# Nanobody substitutions against the Clp protease adaptor ClpS

The target is the ATP-dependent Clp protease adaptor ClpS from an Acidobacteriota bacterium.

Target sequence: MSSAVVLPELGEEVFEGEEFRDEKEKLYYVILLNDEDHTYDYVIEMLVDLFGFDEGKAYDHTVEVDKKGHSRLVTLPLAQAERKRDQIHAYGADWRLERSQGAMAALVEPVE

Starting nanobody (VHH), numbered sequentially along the chain: EVQLVESGGGLVQAGGSLRLSCVASGITDGLITMAWYRQPPGNERDWVATIMVLRKKYADSVKGRFTVSRDNAKNTLYLQMNSLEPEDTATYYCWDDDRDIWGQGTLVTVSS

Computed backbone of the complex, before any changes:
């Protein structure tokens, strides 16, 4: 058995309102998708820059994307989740790789 | 609760400079993605600048004249505005992208 890596599922960042609110906003995952056109260093830098993760958390998400094909980065209300997705899509190509021609992809999916 | 309060607006001659501040109170997790917007009289809010953990971005109309910065120890966002033009007249708003929270605005009037 050459390698079976069971990676811990990384925690989700959730915006929480004050305890006195009677209503709860519908929440969405921001999910980063794998590709072969970005290095680990690119993904770590992007996650630090856009999400404020420390390097360890960014690395753990990077490993999860690499190994599972995707990673749930945070949980946010719809507008915030869409802005984070758009920021990922606008982050640009990986200068370290000539084959990289653009940013990574992300999805926004409702929490159920 | 988190609140954003802008200050530093006022009346200034064309060619002059102003420094706007935005103090964030009630912050427990620090600031990640913050932005400045402006709303000219009778118009919609326009994006001015965004600051992330590692990167800054500017609207073409202010590039080279405005500088966004922050002091994380004080949870304060700054906008240094140089070479002001009458077209820069607007109410300037601070925005926390991750929390989707706006400040109340500070008025900048640039006279010719």
């Amino acid at each position: 058995m050459s390698s079976a890596v069971v990676l811990p599922e990384l925690g989700e960042e959730v915006f929480e309102g004050e305890e006195f609110r009677d209503e709860k906003e519908k929440l969405y995952y921001v999910i980063l998708l794998n590709d072969e056109d970005h290095t680990y260093d690119y993904v770590i830098e992007m996650l630090v820059d856009l999400f404020g993760f420390d390097e360890g958390k960014a690395y753990d998400h990077t490993v999860e994307v690499d190994k599972k094909g995707h990673s749930r980065l945070v949980t946010l209300p719809l507008a915030q989740a869409e802005r984070k997705r758009d920021q990922i899509h606008a982050y640009g190509a990986d200068w370290r790789l000539e084959r990289s021609q653009g940013a990574m992809a992300a999805l926004v999916e409702p929490v159920e | 609760e988190v609140q954003l309060v802008e200050s530093g607006g006022g009346l200034v001659q064309a060619g002059g400079s102003l420094r706007l501040s935005c103090v964030a109170s009630g912050i427990t997790d620090g600031l990640i993605t913050m932005a400045w917007y402006r709303q000219p009289p009778g118009n919609e809010r326009d994006w001015v600048a965004t600051i992330m953990v590692l990167r800054k971005k500017y609207a073409d109309s202010v590039k080279g004249r405005f500088t966004v910065s922050r002091d994380n120890a004080k949870n304060t966002l700054y906008l240094q505005m140089n070479s002001l033009e009458p077209e820069d007249t607007a109410t300037y708003y601070c925005w926390d992208d991750d929390r989707d929270i706006w400040g109340q605005g500070t008025l900048v009037t640039v006279s010719s």

All structures and binding calls here come from computed interfaces, and none has been checked by experiment.

## Step 1: R55V

The sequence containing R55V is predicted to bind the target more loosely than the start. This trades a long, positive side chain in the binder's CDR2 for a small hydrophobic one. Neither version has a reliably modelled position on the target, so contacts cannot explain the drop. The start remains the current lead.

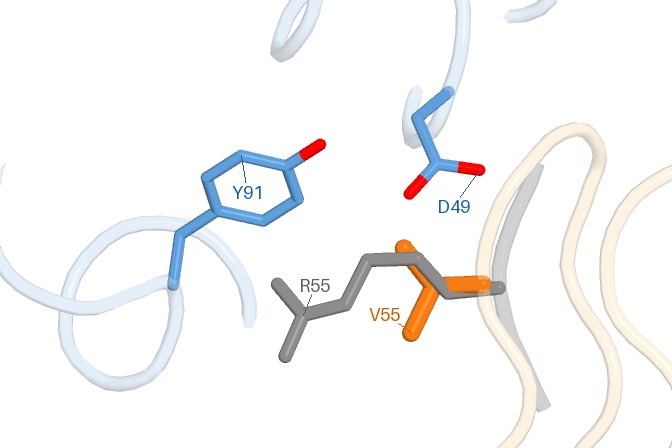
R55V near target D49 and Y91, with the old side chain in gray, the new one in orange and target residues in blue. Throughout, dashed lines are the polar contacts of just the one model drawn; the text counts only contacts that most of the models share.

## Step 2: R55L/K57M/D97F

Next is R55L/K57M/D97F, and the predicted call is reduced binding. Two positive residues in CDR2 and an acid in CDR3 all become hydrophobic. The binding mode stays uncertain, and the loss cannot be assigned to any one substitution. None is kept.

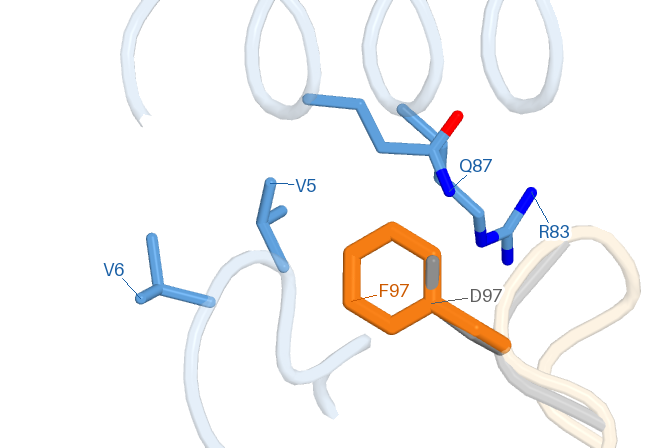
D97F with target V5, V6, R83 and Q87, the old binder superposed on the new pose.

## Step 3: I32V

The computed binding verdict for I32V is roughly steady. Valine keeps this CDR1 position hydrophobic with one carbon fewer. Isoleucine had no dependable placement, whereas valine rests against target F51 and G52, where a helix gives way to a loop. That is a reasonable setting for a nonpolar side chain, but it brings no clear gain, so I32 stays.

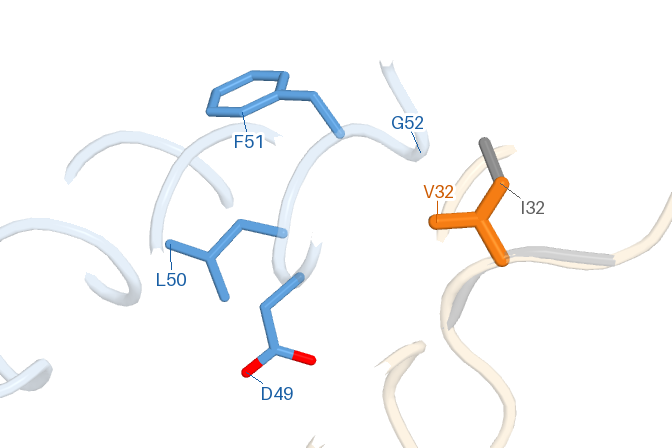
I32V with target D49, L50, F51 and G52, the old binder superposed on the new pose.

## Step 4: I32M/R55V/D100W

With I32M/R55V/D100W, the nanobody is expected to bind more loosely. It gains a flexible methionine in CDR1 and a valine in CDR2, and swaps a CDR3 acid for a bulky aromatic. R55V was unfavorable alone and may contribute here, but there are no trustworthy contacts to check. The set is dropped.

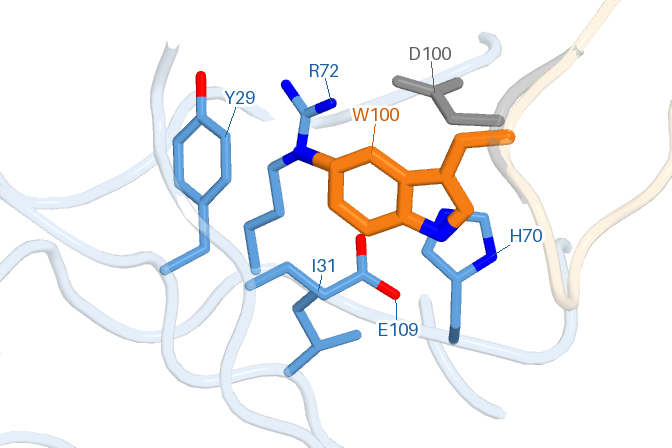
D100W with target Y29, I31, H70, R72 and E109, the old binder superposed on the new pose.

## Step 5: R99V

For R99V, the prediction is reduced binding. This removes the positive charge from an otherwise acidic stretch of the binder's CDR3. With docking unresolved before and after, the cause is unclear, and R99 stays.

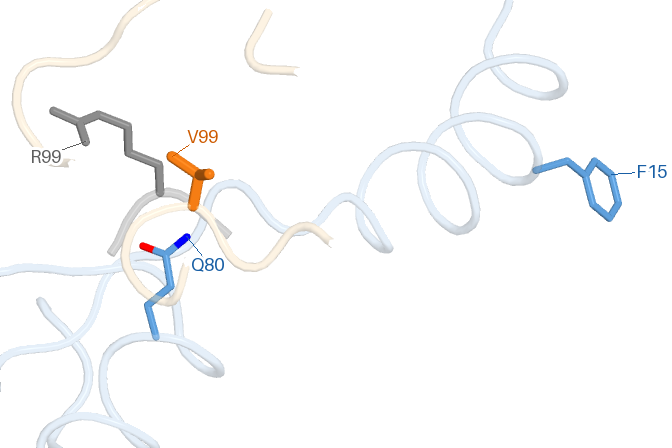
R99V shown with target F15 and Q80.

## Step 6: T33I/R55Y/D98F

The verdict on T33I/R55Y/D98F is worsened binding in the model. A polar or charged residue in each CDR gives way to an aliphatic or aromatic one. The added hydrophobic surface yields no convincing complex, and the three effects cannot be separated. The current lead is unchanged.

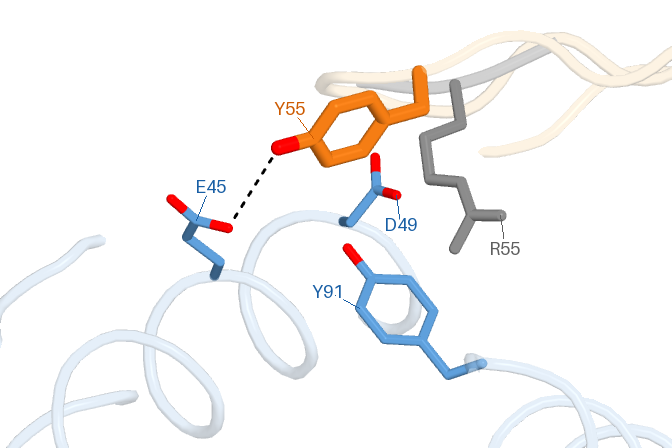
R55Y shown with target E45, D49 and Y91.

## Step 7: T33H/V53R/D98T

The sequence containing T33H/V53R/D98T is predicted to bind about as tightly as the current lead. It puts an imidazole in CDR1, adds a positive charge to CDR2 and removes a negative one from CDR3. Its placement is still uncertain, and the substitutions could be individually neutral or could cancel out. They are not carried forward.

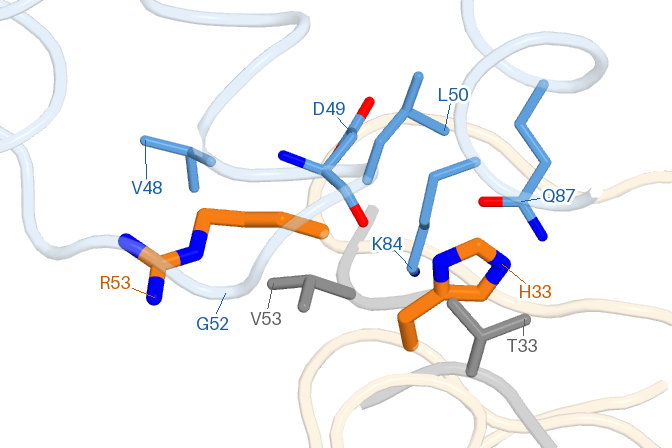
V53R and T33H with target V48, D49, L50, G52, K84 and Q87.

## Step 8: L54K

Looking at L54K, the predicted call is reduced binding. A hydrophobic CDR2 side chain becomes a charged one. Leucine's nonpolar surface may be useful here, though neither model is firm enough to show how. L54 is retained.

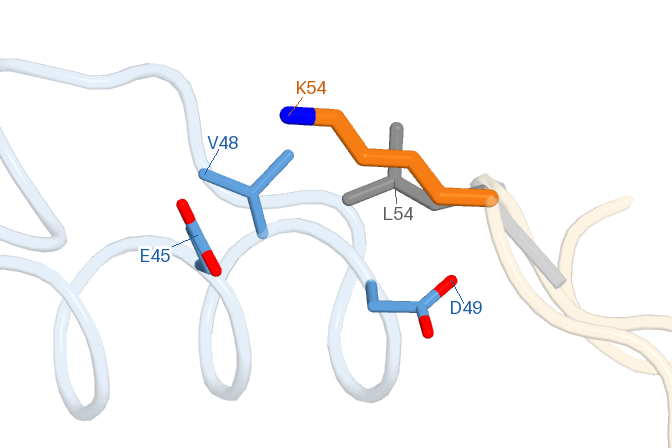
L54K shown with target E45, V48 and D49.

## Step 9: I32R

With I32R in the binder, computed binding worsens, and no reliable contacts emerge. Valine was tolerated at this CDR1 position and met target F51, so a reasonable inference is that a compact hydrophobic residue suits it better than a long, charged one. I32 stays.

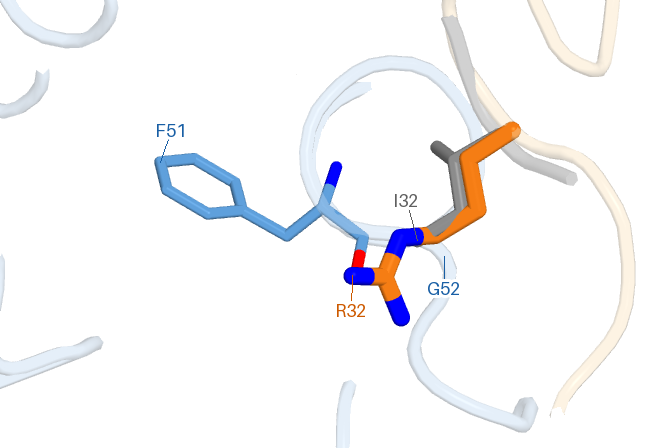
I32R with target F51 and G52, the old binder superposed on the new pose.

## Step 10: R55K/D97Q/D100N

The R55K/D97Q/D100N variant is expected to hold the target more loosely. The CDR2 position stays positive while two CDR3 acids become neutral amides, which can hydrogen-bond but cannot form salt bridges. The lost charges might matter, but an unresolved complex and three simultaneous substitutions leave that open. All are discarded.

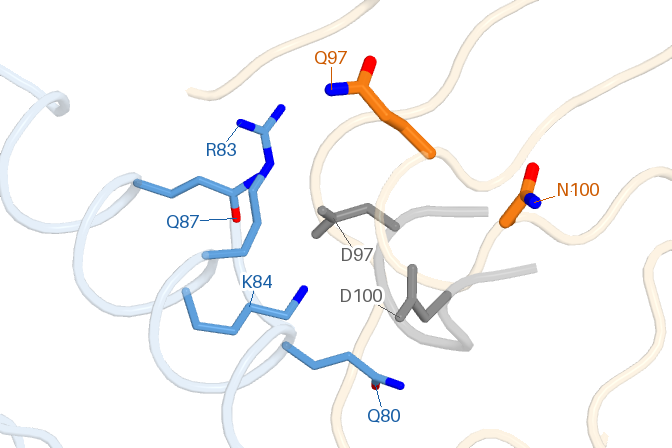
D97Q and D100N with target Q80, R83, K84 and Q87.

## Step 11: L54E/R55Y/D97S

For L54E/R55Y/D97S, the call is reduced predicted binding. CDR2 gains an acid and an aromatic, and CDR3 loses an acid. As with L54K, a charge replaces the leucine, though here the other substitutions could equally be responsible. No dependable contacts settle it, and the current lead stands.

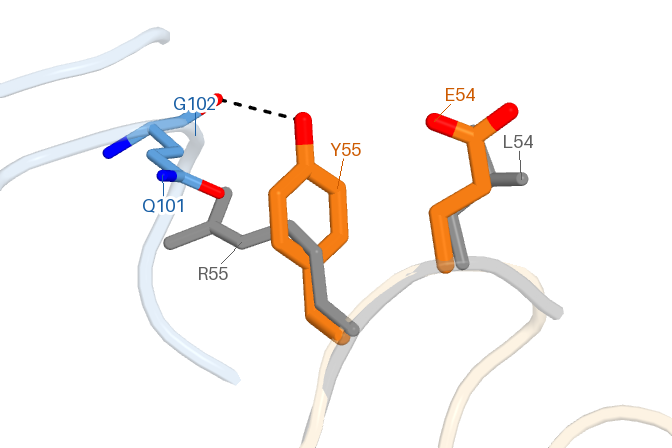
L54E and R55Y with target Q101 and G102, the old binder superposed on the new pose.

## Step 12: T33D

The modelled verdict for T33D is worsened binding. Aspartate is close to threonine in size, but brings a negative charge to CDR1 and lacks the methyl group. Neither version docks convincingly, so it is unclear which difference matters. T33 is kept.

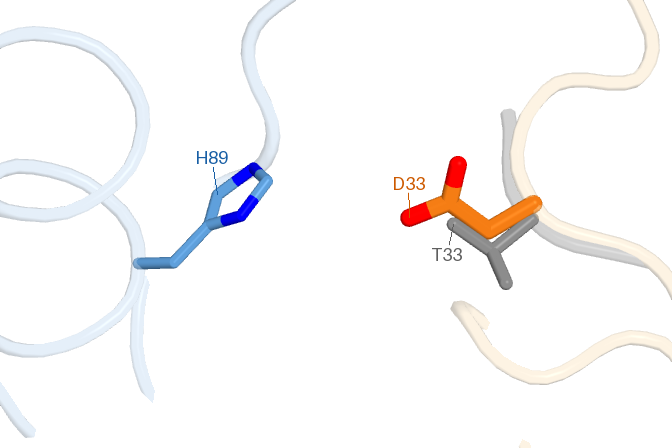
T33D with target H89, the old binder superposed on the new pose.

## Step 13: R55N

The sequence containing R55N is predicted to bind more tightly, and it becomes the current lead. Where arginine had no settled position, this CDR2 asparagine sits against target D49 and hydrogen-bonds to both D49 and Y91, with a further bond to D49 involving backbone.

Removing the positive charge is evidently not enough, since R55V was unfavorable. The likelier explanation is that a short amide, able to donate and accept hydrogen bonds, fits these polar helical residues. Leucine, tyrosine and lysine here also appeared only in variants with weaker predictions, although always alongside other substitutions.

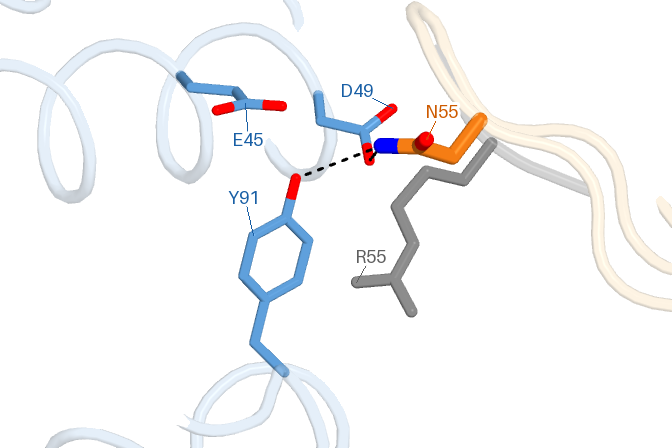
R55N shown with target E45, D49 and Y91.

## Step 14: V53F/L54D/D100G

Next comes V53F/L54D/D100G, which is predicted to reduce binding sharply. In the current lead, CDR2 residues V53 and L54 lie against target V48 and D49 and make backbone hydrogen bonds with D49. In CDR3, D100 touches target Q80 and forms a salt bridge with R83.

The variant no longer has a well-defined binding mode. Phenylalanine may crowd the close backbone pairing, the new aspartate may repel target D49, and glycine cannot make the salt bridge. Any of these could contribute, and the R55N design remains the current lead.

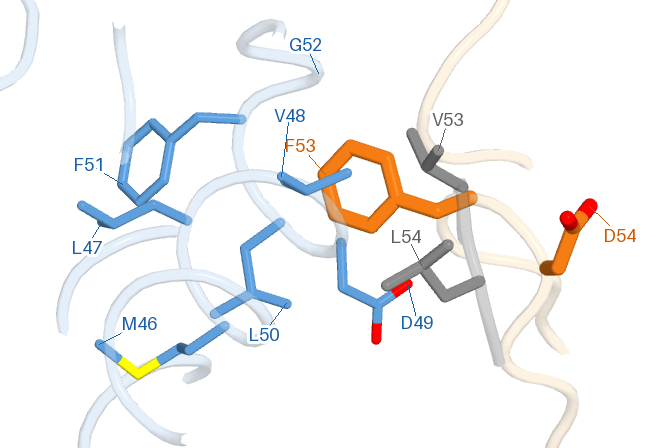
V53F and L54D with target residues M46 through G52, the variant superposed on the earlier design's pose.

## Step 15: M52R

The computed verdict for M52R is greatly improved binding, making it the current lead. In CDR2, methionine contacted only target D49, while arginine lies against both D49 and L50. A positive charge near D49 seems sensible, but no salt bridge is modelled.

The rest of the interface shifts too. Binder I32 gains contact with target L50, and binder D98 gains a hydrogen bond to target Q87. Meanwhile, binder T33 loses its hydrogen bond to target K84, and binder W95 and D100 lose packing against target R83 and Q80, respectively. The benefit may therefore come from reseating the nanobody around L50 more than from arginine's charge.

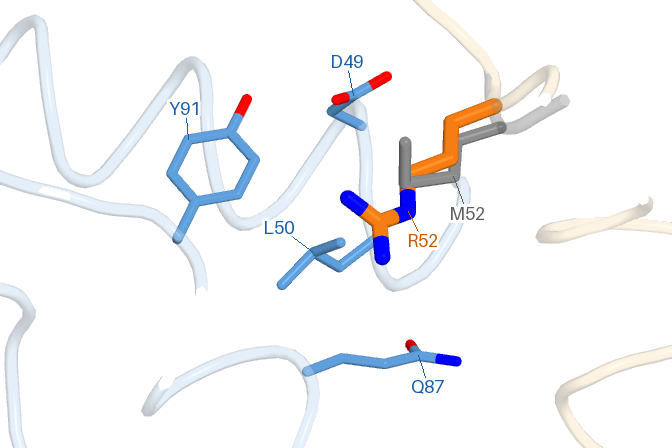
M52R shown with target D49, L50, Q87 and Y91.

## Step 16: T33V/R52M/W95Q

The sequence containing T33V/R52M/W95Q is predicted to bind far more tightly than the current lead, and takes its place. In CDR1, T33 only grazed target K84 and Q87, whereas V33 nestles against target L50 and Q87. Replacing a hydroxyl with a methyl plausibly suits that leucine.

The restored M52 keeps arginine's contacts with target D49 and L50, so this position need not be charged. In CDR3, Q95 just brushes target R83, as tryptophan did. Elsewhere, binder I32 gains contact with target G52, and binder N55 gains a hydrogen bond to target E45. V33 offers the most visible explanation, but nothing isolates it from the other two substitutions.

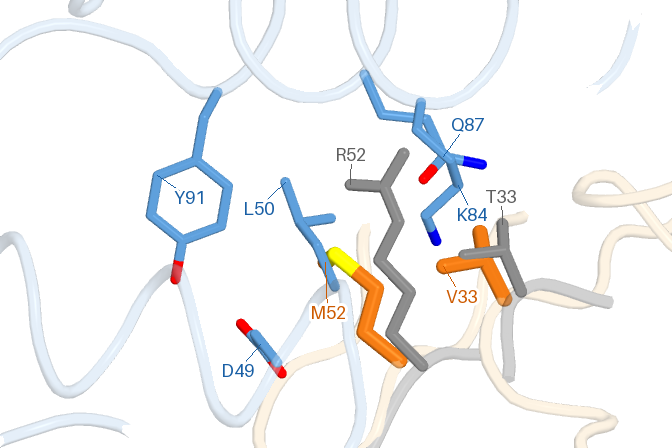
R52M and T33V with target D49, L50, K84, Q87 and Y91.

## What the predictions favor against ClpS

The best design overall comes from step 16, with a confidently modelled interface and far better predicted binding than the start. Because position 52 returns to methionine, its net substitutions are T33V/R55N/W95Q.

Final sequence: EVQLVESGGGLVQAGGSLRLSCVASGITDGLIVMAWYRQPPGNERDWVATIMVLNKKYADSVKGRFTVSRDNAKNTLYLQMNSLEPEDTATYYCQDDDRDIWGQGTLVTVSS

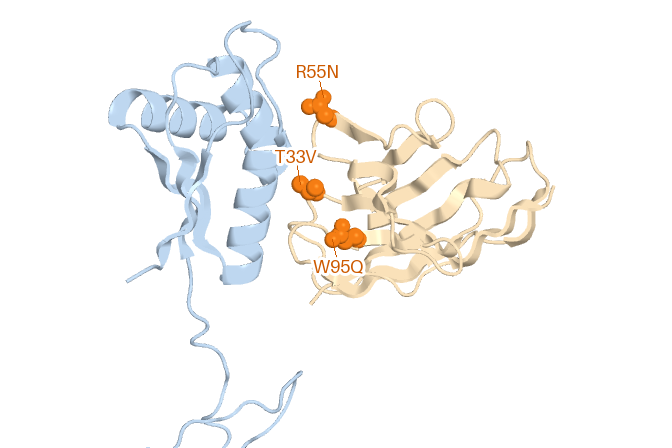
The whole final complex, with the target in pale blue, the binder in pale orange and side chains that differ from the start as orange spheres.

The predictions favor modest hydrophobic side chains around target L50. Binder I32, V33 and M52 all meet it, and I32 extends to target F51 and G52. Arginine also serves at binder position 52, so reaching L50 appears to matter more than charge there.

Target D49 anchors CDR2. Binder V53 and L54 cover target V48 and D49 and add backbone hydrogen bonds, with L54 also touching target E45. Position 55 favors a short polar amide, which in the final model hydrogen-bonds to target E45 and D49.

The target's basic helix is matched by acids in CDR3. Binder D97 and D100 form salt bridges with target R83, binder D98 forms one with target K84, and both D97 and D98 hydrogen-bond to target Q87. These acids were only replaced in combinations, so their individual worth is inferred from contacts.

As for what to avoid, the single substitutions predict penalties for arginine at binder position 32, aspartate at 33, lysine at 54, and valine at 55 or 99. The combinations suggest, less firmly, avoiding an acid at 54 or hydrophobic replacements for the CDR3 aspartates. Overall, the models favor nonpolar packing on target L50, close hydrogen bonding around D49, and negative charge facing R83 and K84.